Student: The target is carbonic anhydrase from Aspergillus: MGIQLLDKYQLQPLSLDSVPWRRQPGQQVLWIGCSDSGCDELESSGLPADEIFEYRSLGNMMVDDLSCKATLGYALDSLKIRNIVICGHYGCHIASGEVNAGLQKPWSSVLDTLRSTHRRTLDSLTGTERDRALVELNVLEQVHSLRQSAEAAEALQKQQLNIWGMVYDKATKRGYQLIEA

The starting minibinder is: HPRKYLSVEEYFEQYDKGAEIARREAEKEIPDGEVLSAYLVSVRRVSPDGILAVYFADVLTEDGEELLLEITLDARDLEKEDYTVEIRERPR

Predicted complex (target, then binder):
């Protein structure tokens, strides 16, 4: 899954009263966010607090570990969720163009692969633009990875699950849906 | 002196210790139960000086029911066991 396929995406500002991941009141949504993002991104989710089940990890990455598998299983099997939102945030010090020396495996390996896969596009961008693009590409790669997971495959095949990507901009307090072309 | 909170990276370095603490806190909450698992669900910065970690623990009661406990740790130093804890039951 390379960036040139993903170069055909757009950022669409969210309308909080009509987000695509809220179909019925009371239905839970799995919100996959970054441990560094803070709480205020949820105000841009279009969801009341009691419809959000949060999973937060380094760089909003779902790695292949017990924590991720157990959380996804609970969301799918117990909460019967039909929508997953992967939310990145601009300014993330984890999903950044600069390598974070304090970041360990497996998270560092995910980002190294992401930077390598999208090197041509990222090298063509300047600092802030490159960092913002990396945040967006990380969200898209996490959406694609989750769609390929064994845990989500049955629900996706039965059209009982949708997986969405968004990015939050803390500086403007605005959320954007990533729309693939 | 305000106490230094862990960074999110540092917290993930202490993952095994956090899971051990969550298991022990679940044992305190349901003393006659058996903790079947404990795992990390969320680590997030909630303020400039605050990082919270949420664990789930599956507990089998002596009646044979399986409870799910949500264990929220506000940890300053997991290795020194310097934390506060809140626990609530989640529906299964």
């Amino acid at each position: 899954m390379g960036i040139q396929l993903l170069d055909k995406y757009q950022l669409q500002p969210l309308s909080l009263d009509s987000v695509p991941w809220r179909r019925q009141p009371g239905q839970q949504v799995l919100w996959i966010g970054c441990s560094d993002s803070g709480c205020d991104e949820l105000e841009s989710s279009g969801l009341p607090a009691d419809e959000i089940f949060e999973y937060r990890s380094l760089g909003n990455m779902m790695v292949d570990d017990l924590s991720c598998k157990a959380t996804l299983g609970y969301a799918l099997d117990s909460l019967k969720i039909r929508n997953i939102v992967i939310c990145g945030h601009y300014g993330c010090h984890i999903a950044s163009g600069e390598v974070n020396a304090g970041l360990q495996k497996p998270w560092s390996s995910v980002l190294d692969t992401l930077r390598s896969t999208h090197r041509r596009t990222l090298d063509s961008l300047t600092g802030t633009e490159r960092d913002r693009a990396l945040v967006e590409l990380n969200v898209l790669e996490q959406v694609h990875s989750l769609r390929q997971s064994a845990e989500a495959a049955e629900a996706l095949q039965k059209q009982q699950l949708n997986i969405w990507g968004m990015v939050y901009d803390k500086a403007t307090k605005r959320g954007y849906q990533l729309i693939e072309a | 002196h305000p106490r230094k909170y862990l960074s999110v990276e540092e917290y993930f370095e202490q993952y095994d210790k956090g899971a051990e603490i969550a298991r022990r806190e679940a044992e305190k909450e349901i003393p006659d139960g058996e903790v079947l698992s404990a795992y990390l669900v969320s680590v997030r910065r909630v303020s400039p000086d605050g990082i919270l970690a949420v664990y789930f623990a599956d507990v089998l009661t002596e009646d044979g029911e399986e409870l799910l406990l949500e264990i929220t740790l506000d940890a300053r130093d997991l290795e020194k066991e310097d934390y506060t804890v809140e626990i609530r039951e989640r529906p299964r």

Tutor: Every structure and every effect on binding here is computed by prediction, not measured.

Student: Should I expect S42A to boost binding?

Tutor: No, expect a steep decline. S42, on the binder's first strand, only grazes the target's E54 and R56, yet with alanine the candidate has no reliably predicted placement. Alanine removes just the hydroxyl, so that small polar group may matter beside these charged residues. The starting design remains the incumbent.

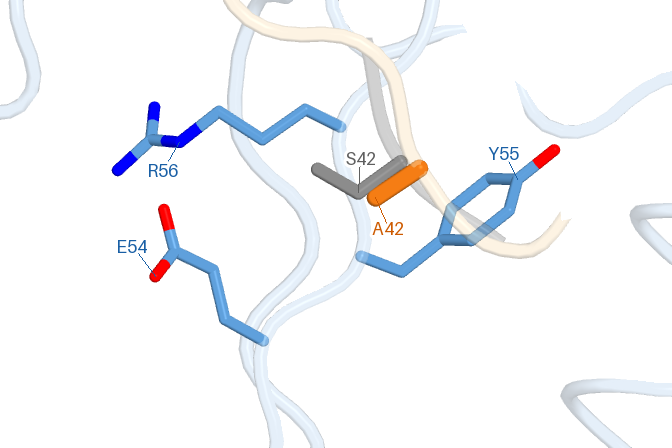
S42A near the target's E54, Y55 and R56, with the old side chain in gray, the new one in orange and target residues in blue. The close-ups each come from a single predicted structure, whose polar contacts are dashed; the text counts only contacts that most of the models share.

Student: What happens to binding if we go with R44I?

Tutor: It is predicted to get much weaker. R44, also on the first strand, rests against the target's C39 and R56. Removing a positive charge so near another looks attractive, but the isoleucine candidate cannot be docked with confidence. Perhaps arginine's long, flexible chain supplies packing that a shorter, branched one cannot.

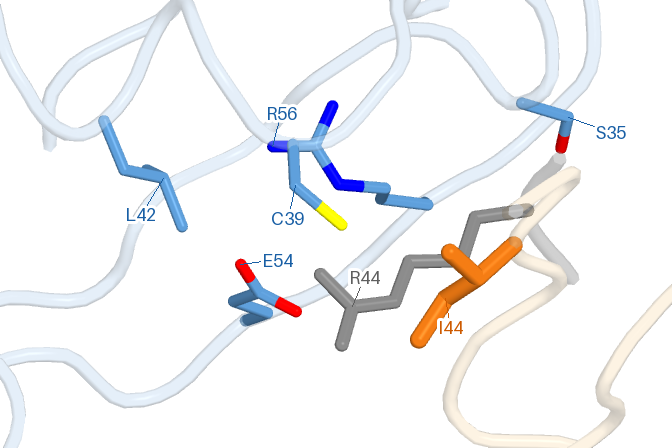
R44I overlaid on the incumbent's pose, with the target's S35, C39, L42, E54 and R56.

Student: Can L40A be regarded as beneficial for engagement of the target?

Tutor: No, it is modelled as detrimental. This first-strand position keeps its backbone hydrogen bond to the target's S67, but the binder shifts. Its V8 trades the target's S35 and L58 for G102 and L103, its Y5 meets target D36, and its V41 leaves target F53. The leucine side chain may help hold the binder in position.

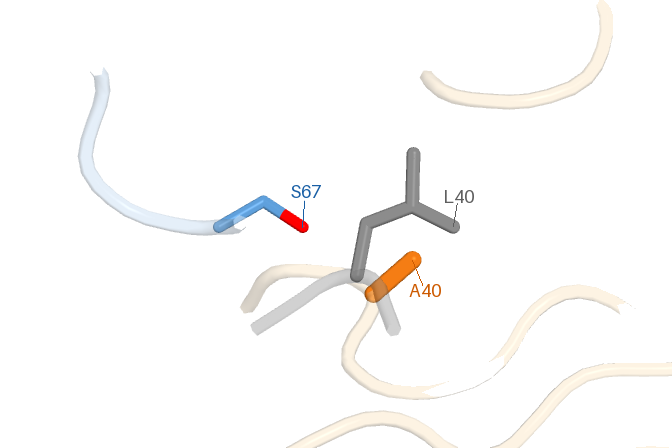
L40A beside the target's S67.

Student: Assess whether S42W damages binding to the target.

Tutor: It does; predicted binding suffers badly. Serine's light touch on the target's E54 and R56 gives way to a complex too uncertain to interpret. Tryptophan's large double ring probably lacks room where this strand approaches the target.

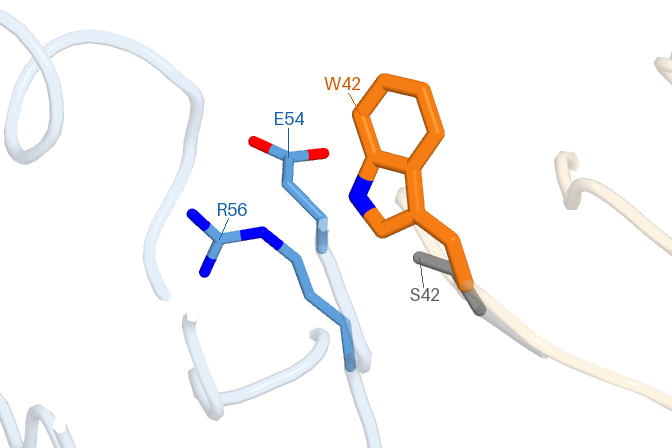
S42W overlaid on the incumbent's pose, with the target's E54 and R56.

Student: Should I expect S42E to boost binding?

Tutor: No, expect a large drop. Glutamate could in principle pair with the target's R56, but it also brings negative charge toward target E54, and no dependable binding arrangement emerges. Taken with alanine and tryptophan, this suggests the position needs something both small and polar.

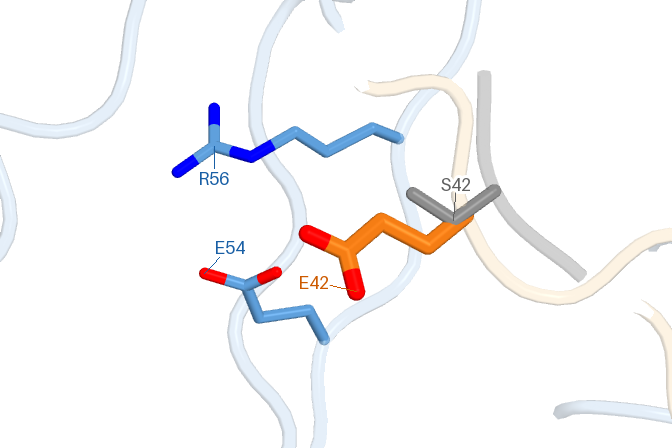
S42E overlaid on the incumbent's pose, with the target's E54 and R56.

Student: What happens to binding if we go with V8F?

Tutor: Predicted binding gets weaker. V8, in the binder's first helix, sits against the target's S35 and L58. Phenylalanine keeps S35 but touches D36 instead of L58, and the backbone hydrogen bond between binder R45 and target S35 disappears. The larger ring may nudge that target loop away from the binder's strand.

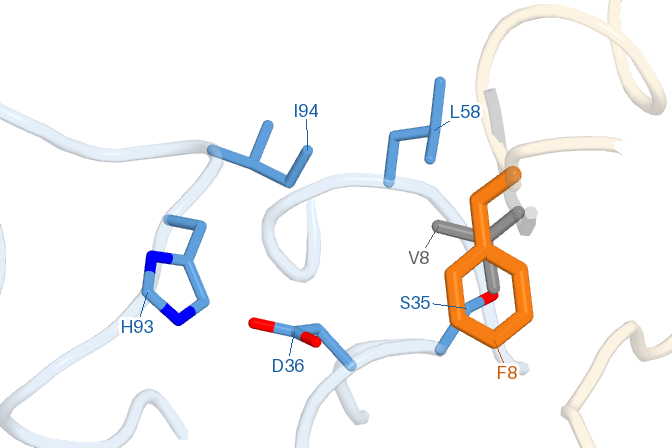
V8F among the target's S35, D36, L58, H93 and I94.

Student: Can Y39D be regarded as beneficial for engagement?

Tutor: No, it is predicted to be highly detrimental. Y39, on the first strand, lies against A70 in a target helix, whereas the aspartate candidate finds no convincing fit. A short, charged side chain is presumably a poor replacement for a ring covering a nonpolar patch.

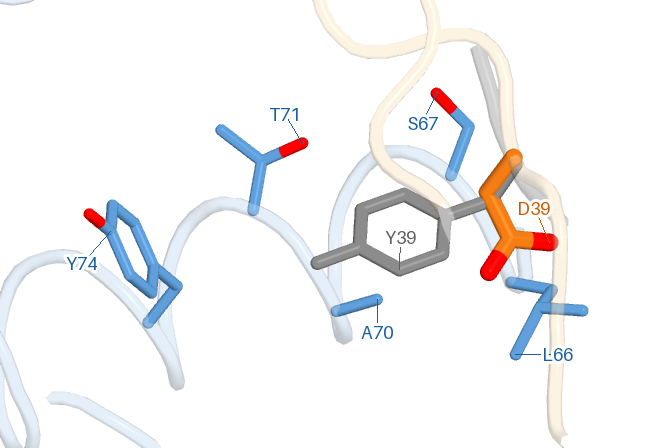
Y39D overlaid on the incumbent's pose, with the target's L66, S67, A70, T71 and Y74.

Student: Assess whether V43P damages binding.

Tutor: It does; computed binding suffers severely. The backbone of binder V43 hydrogen-bonds to the target's S35 and to the backbone of its R56. With proline, the binder's placement becomes uncertain. Proline has no amide hydrogen to donate and fits poorly within strands, so it likely disrupts this pairing.

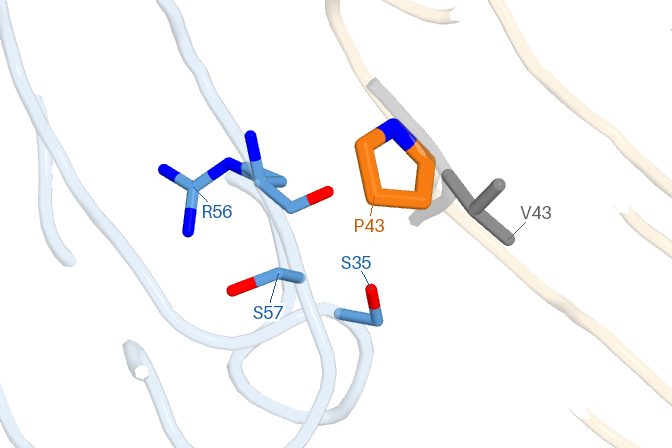
V43P overlaid on the incumbent's pose, with the target's S35, R56 and S57.

Student: Should I expect S37N to boost binding?

Tutor: Yes, a boost is predicted. Neither serine nor asparagine at this first-strand position touches the target consistently in this comparison, so the contacts do not explain the gain. The candidate becomes the incumbent, and S37N is carried forward.

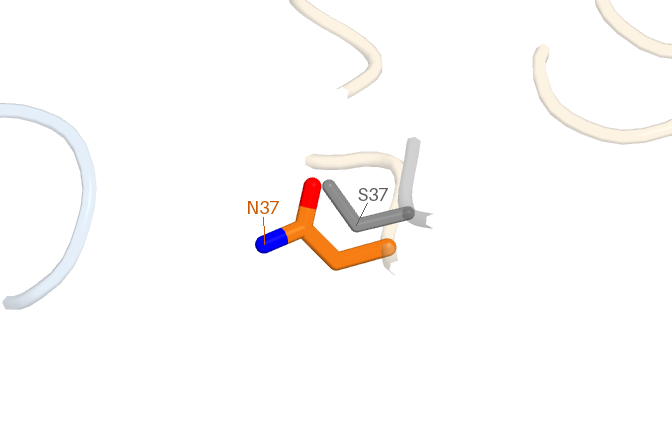
S37N, with no target residue close enough to draw.

Student: What happens to binding if we add F12Y?

Tutor: It improves greatly in the prediction. F12, in the first helix, nestles against the target's S57, L58 and W107. Tyrosine keeps L58 and W107, exchanges S57 for Q104, and hydrogen-bonds to the Q104 backbone. The added hydroxyl seems to give a polar anchor while the ring preserves hydrophobic packing.

Elsewhere, binder Y5, V8 and Y11 gain contacts with target H93, L103 and S35, respectively. Binder V8 leaves target S35, binder V41 leaves target F53, and binder E9 loses its hydrogen bond to target H93. The incumbent is now S37N+F12Y.

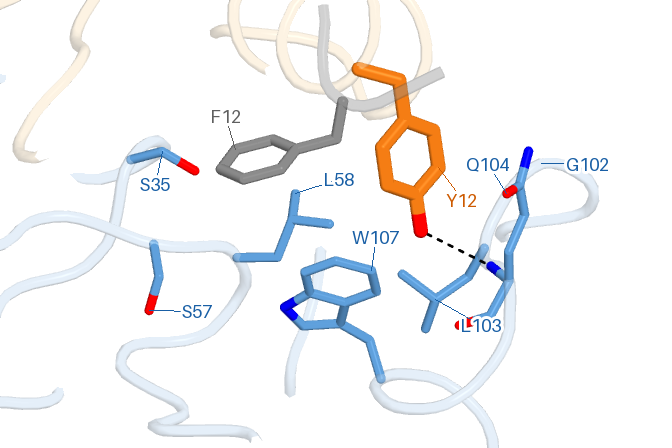
F12Y among the target's S35, S57, L58, G102, L103, Q104 and W107.

Student: Can S42T be regarded as beneficial for engagement?

Tutor: No, it is computed to be strongly detrimental. In the incumbent, S42 sits against the target's R56, while threonine only brushes E54, Y55 and R56. Binder V41 regains target F53, but binder Y11 loses target S57, and binder Y12 loses both its packing and its hydrogen bond with target Q104. Threonine retains a hydroxyl, so its extra methyl group may be enough to unsettle a close fit.

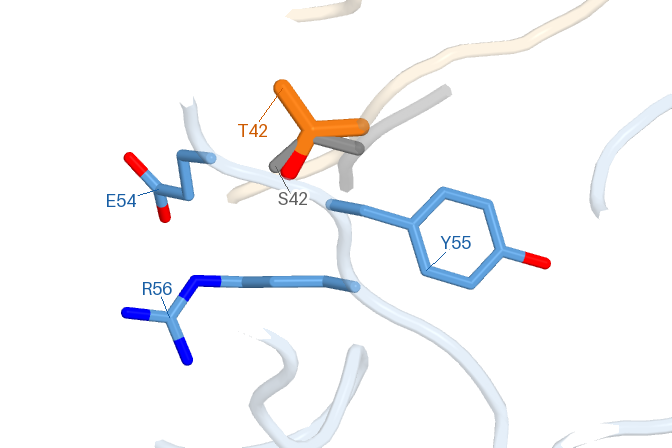
S42T beside the target's E54, Y55 and R56.

Student: Assess whether D74A damages binding.

Tutor: It does; expected binding falls sharply. The binder's D74, on its third strand, has no persistent contact with the target, yet alanine leaves the complex poorly defined. The contacts cannot account for this, though a role in the binder's own fold is possible.

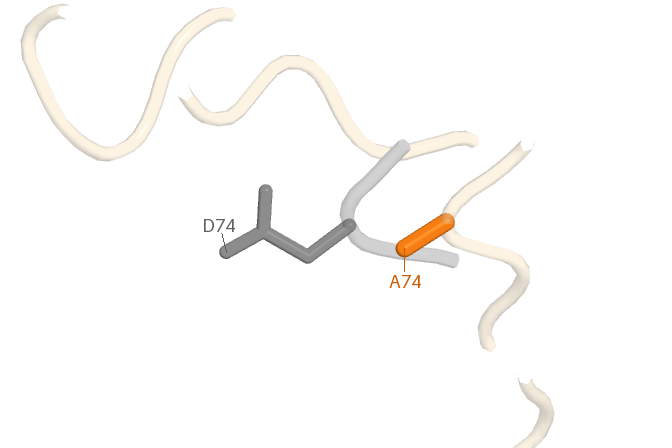
D74A, with no target residue near enough to show.

Student: Should I expect H1P to boost binding?

Tutor: No, expect a major decline. Neither residue at the binder's tip engages the target steadily. Elsewhere, binder V8 and V43 regain target S35, and binder E9 bonds again to target H93, while binder Y5, V8 and Y11 lose target H93, L103 and S35, respectively. This partly reverses the rearrangement seen with F12Y, but why the terminus should cause it is unclear.

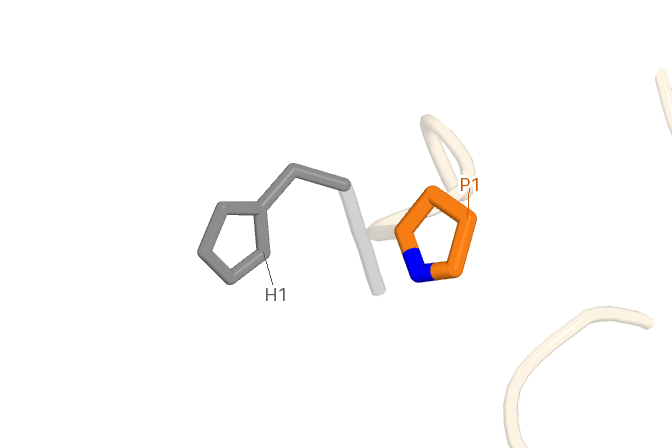
H1P with the incumbent overlaid on the candidate's pose, and no target residue close enough to draw.

Student: What happens to binding if we go with L68H?

Tutor: It is modelled as far weaker. L68, on the binder's third strand, leans on the target's Y74, and with histidine there is no trustworthy docking. The more polar side chain probably serves this hydrophobic contact less well.

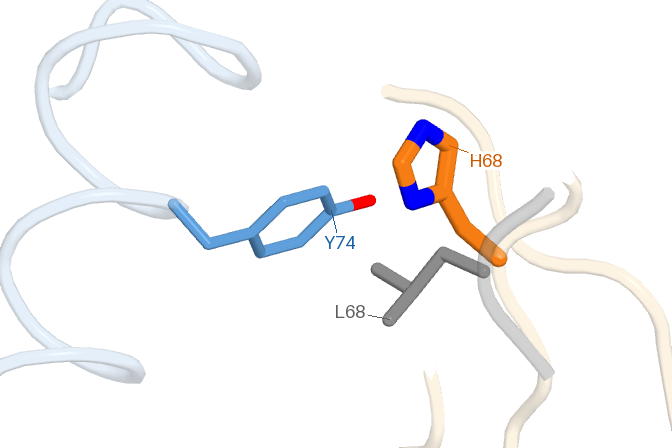
L68H overlaid on the incumbent's pose, with the target's Y74.

Student: Can Y15W be regarded as beneficial for engagement?

Tutor: No, it is predicted to be very detrimental. In the incumbent, Y15 of the first helix hydrogen-bonds to the target's D65 and lies against its W107. The tryptophan candidate has no clear binding position. Although still aromatic, it lacks the hydroxyl and is bulkier, and either difference could be responsible.

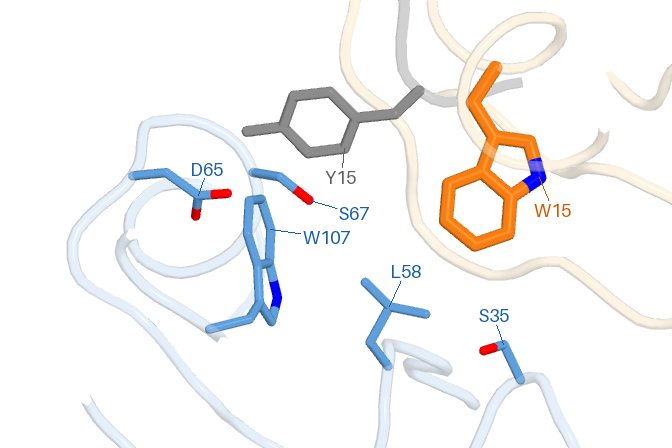
Y15W overlaid on the incumbent's pose, with the target's S35, L58, D65, S67 and W107.

Student: Which design comes out best overall?

Tutor: S37N+F12Y, which is predicted to bind far better than the starting design and has a confidently modelled interface: HPRKYLSVEEYYEQYDKGAEIARREAEKEIPDGEVLNAYLVSVRRVSPDGILAVYFADVLTEDGEELLLEITLDARDLEKEDYTVEIRERPR

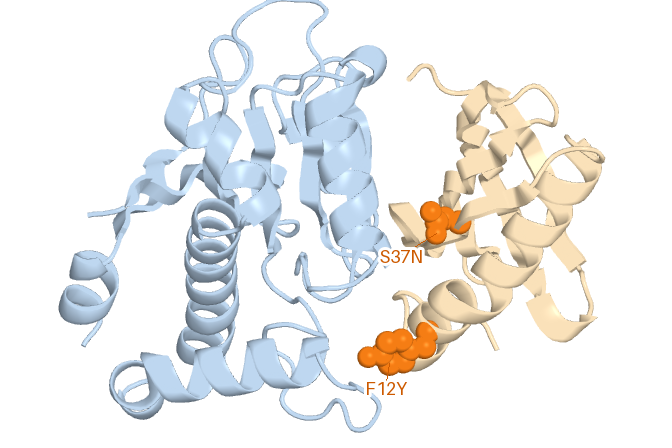
The final complex, with the target in pale blue, the binder in pale orange and the side chains of S37N+F12Y as orange spheres.

Student: So what does this target want from a binder?

Tutor: On the binder's first helix, the predictions favor tyrosines that both pack and hydrogen-bond: Y12 at the target's L58, W107 and Q104 backbone, and Y15 at its D65 and W107. Binder Y11 adds packing nearby, and position 8 does better with valine than with phenylalanine.

Along the first strand, they favor a backbone free to hydrogen-bond, as L40 and V41 do with the target's S67 and R56 in the final design. Binder Y39 supplies a ring against target L66, S67 and A70, and binder N37 now touches L66 too. Serine beats every alternative tried at binder position 42, and the long R44 reaches target C39. Beyond that strand, binder F56, L68 and R90 cover the aromatic patch formed by target F53 and Y74.

The predictions argue against trimming binder L40 or placing proline at 43, aspartate at 39, isoleucine at 44, histidine at 68 or tryptophan at 15. They also favor keeping the binder's H1 and D74, so a lack of target contact does not make a position safe to change.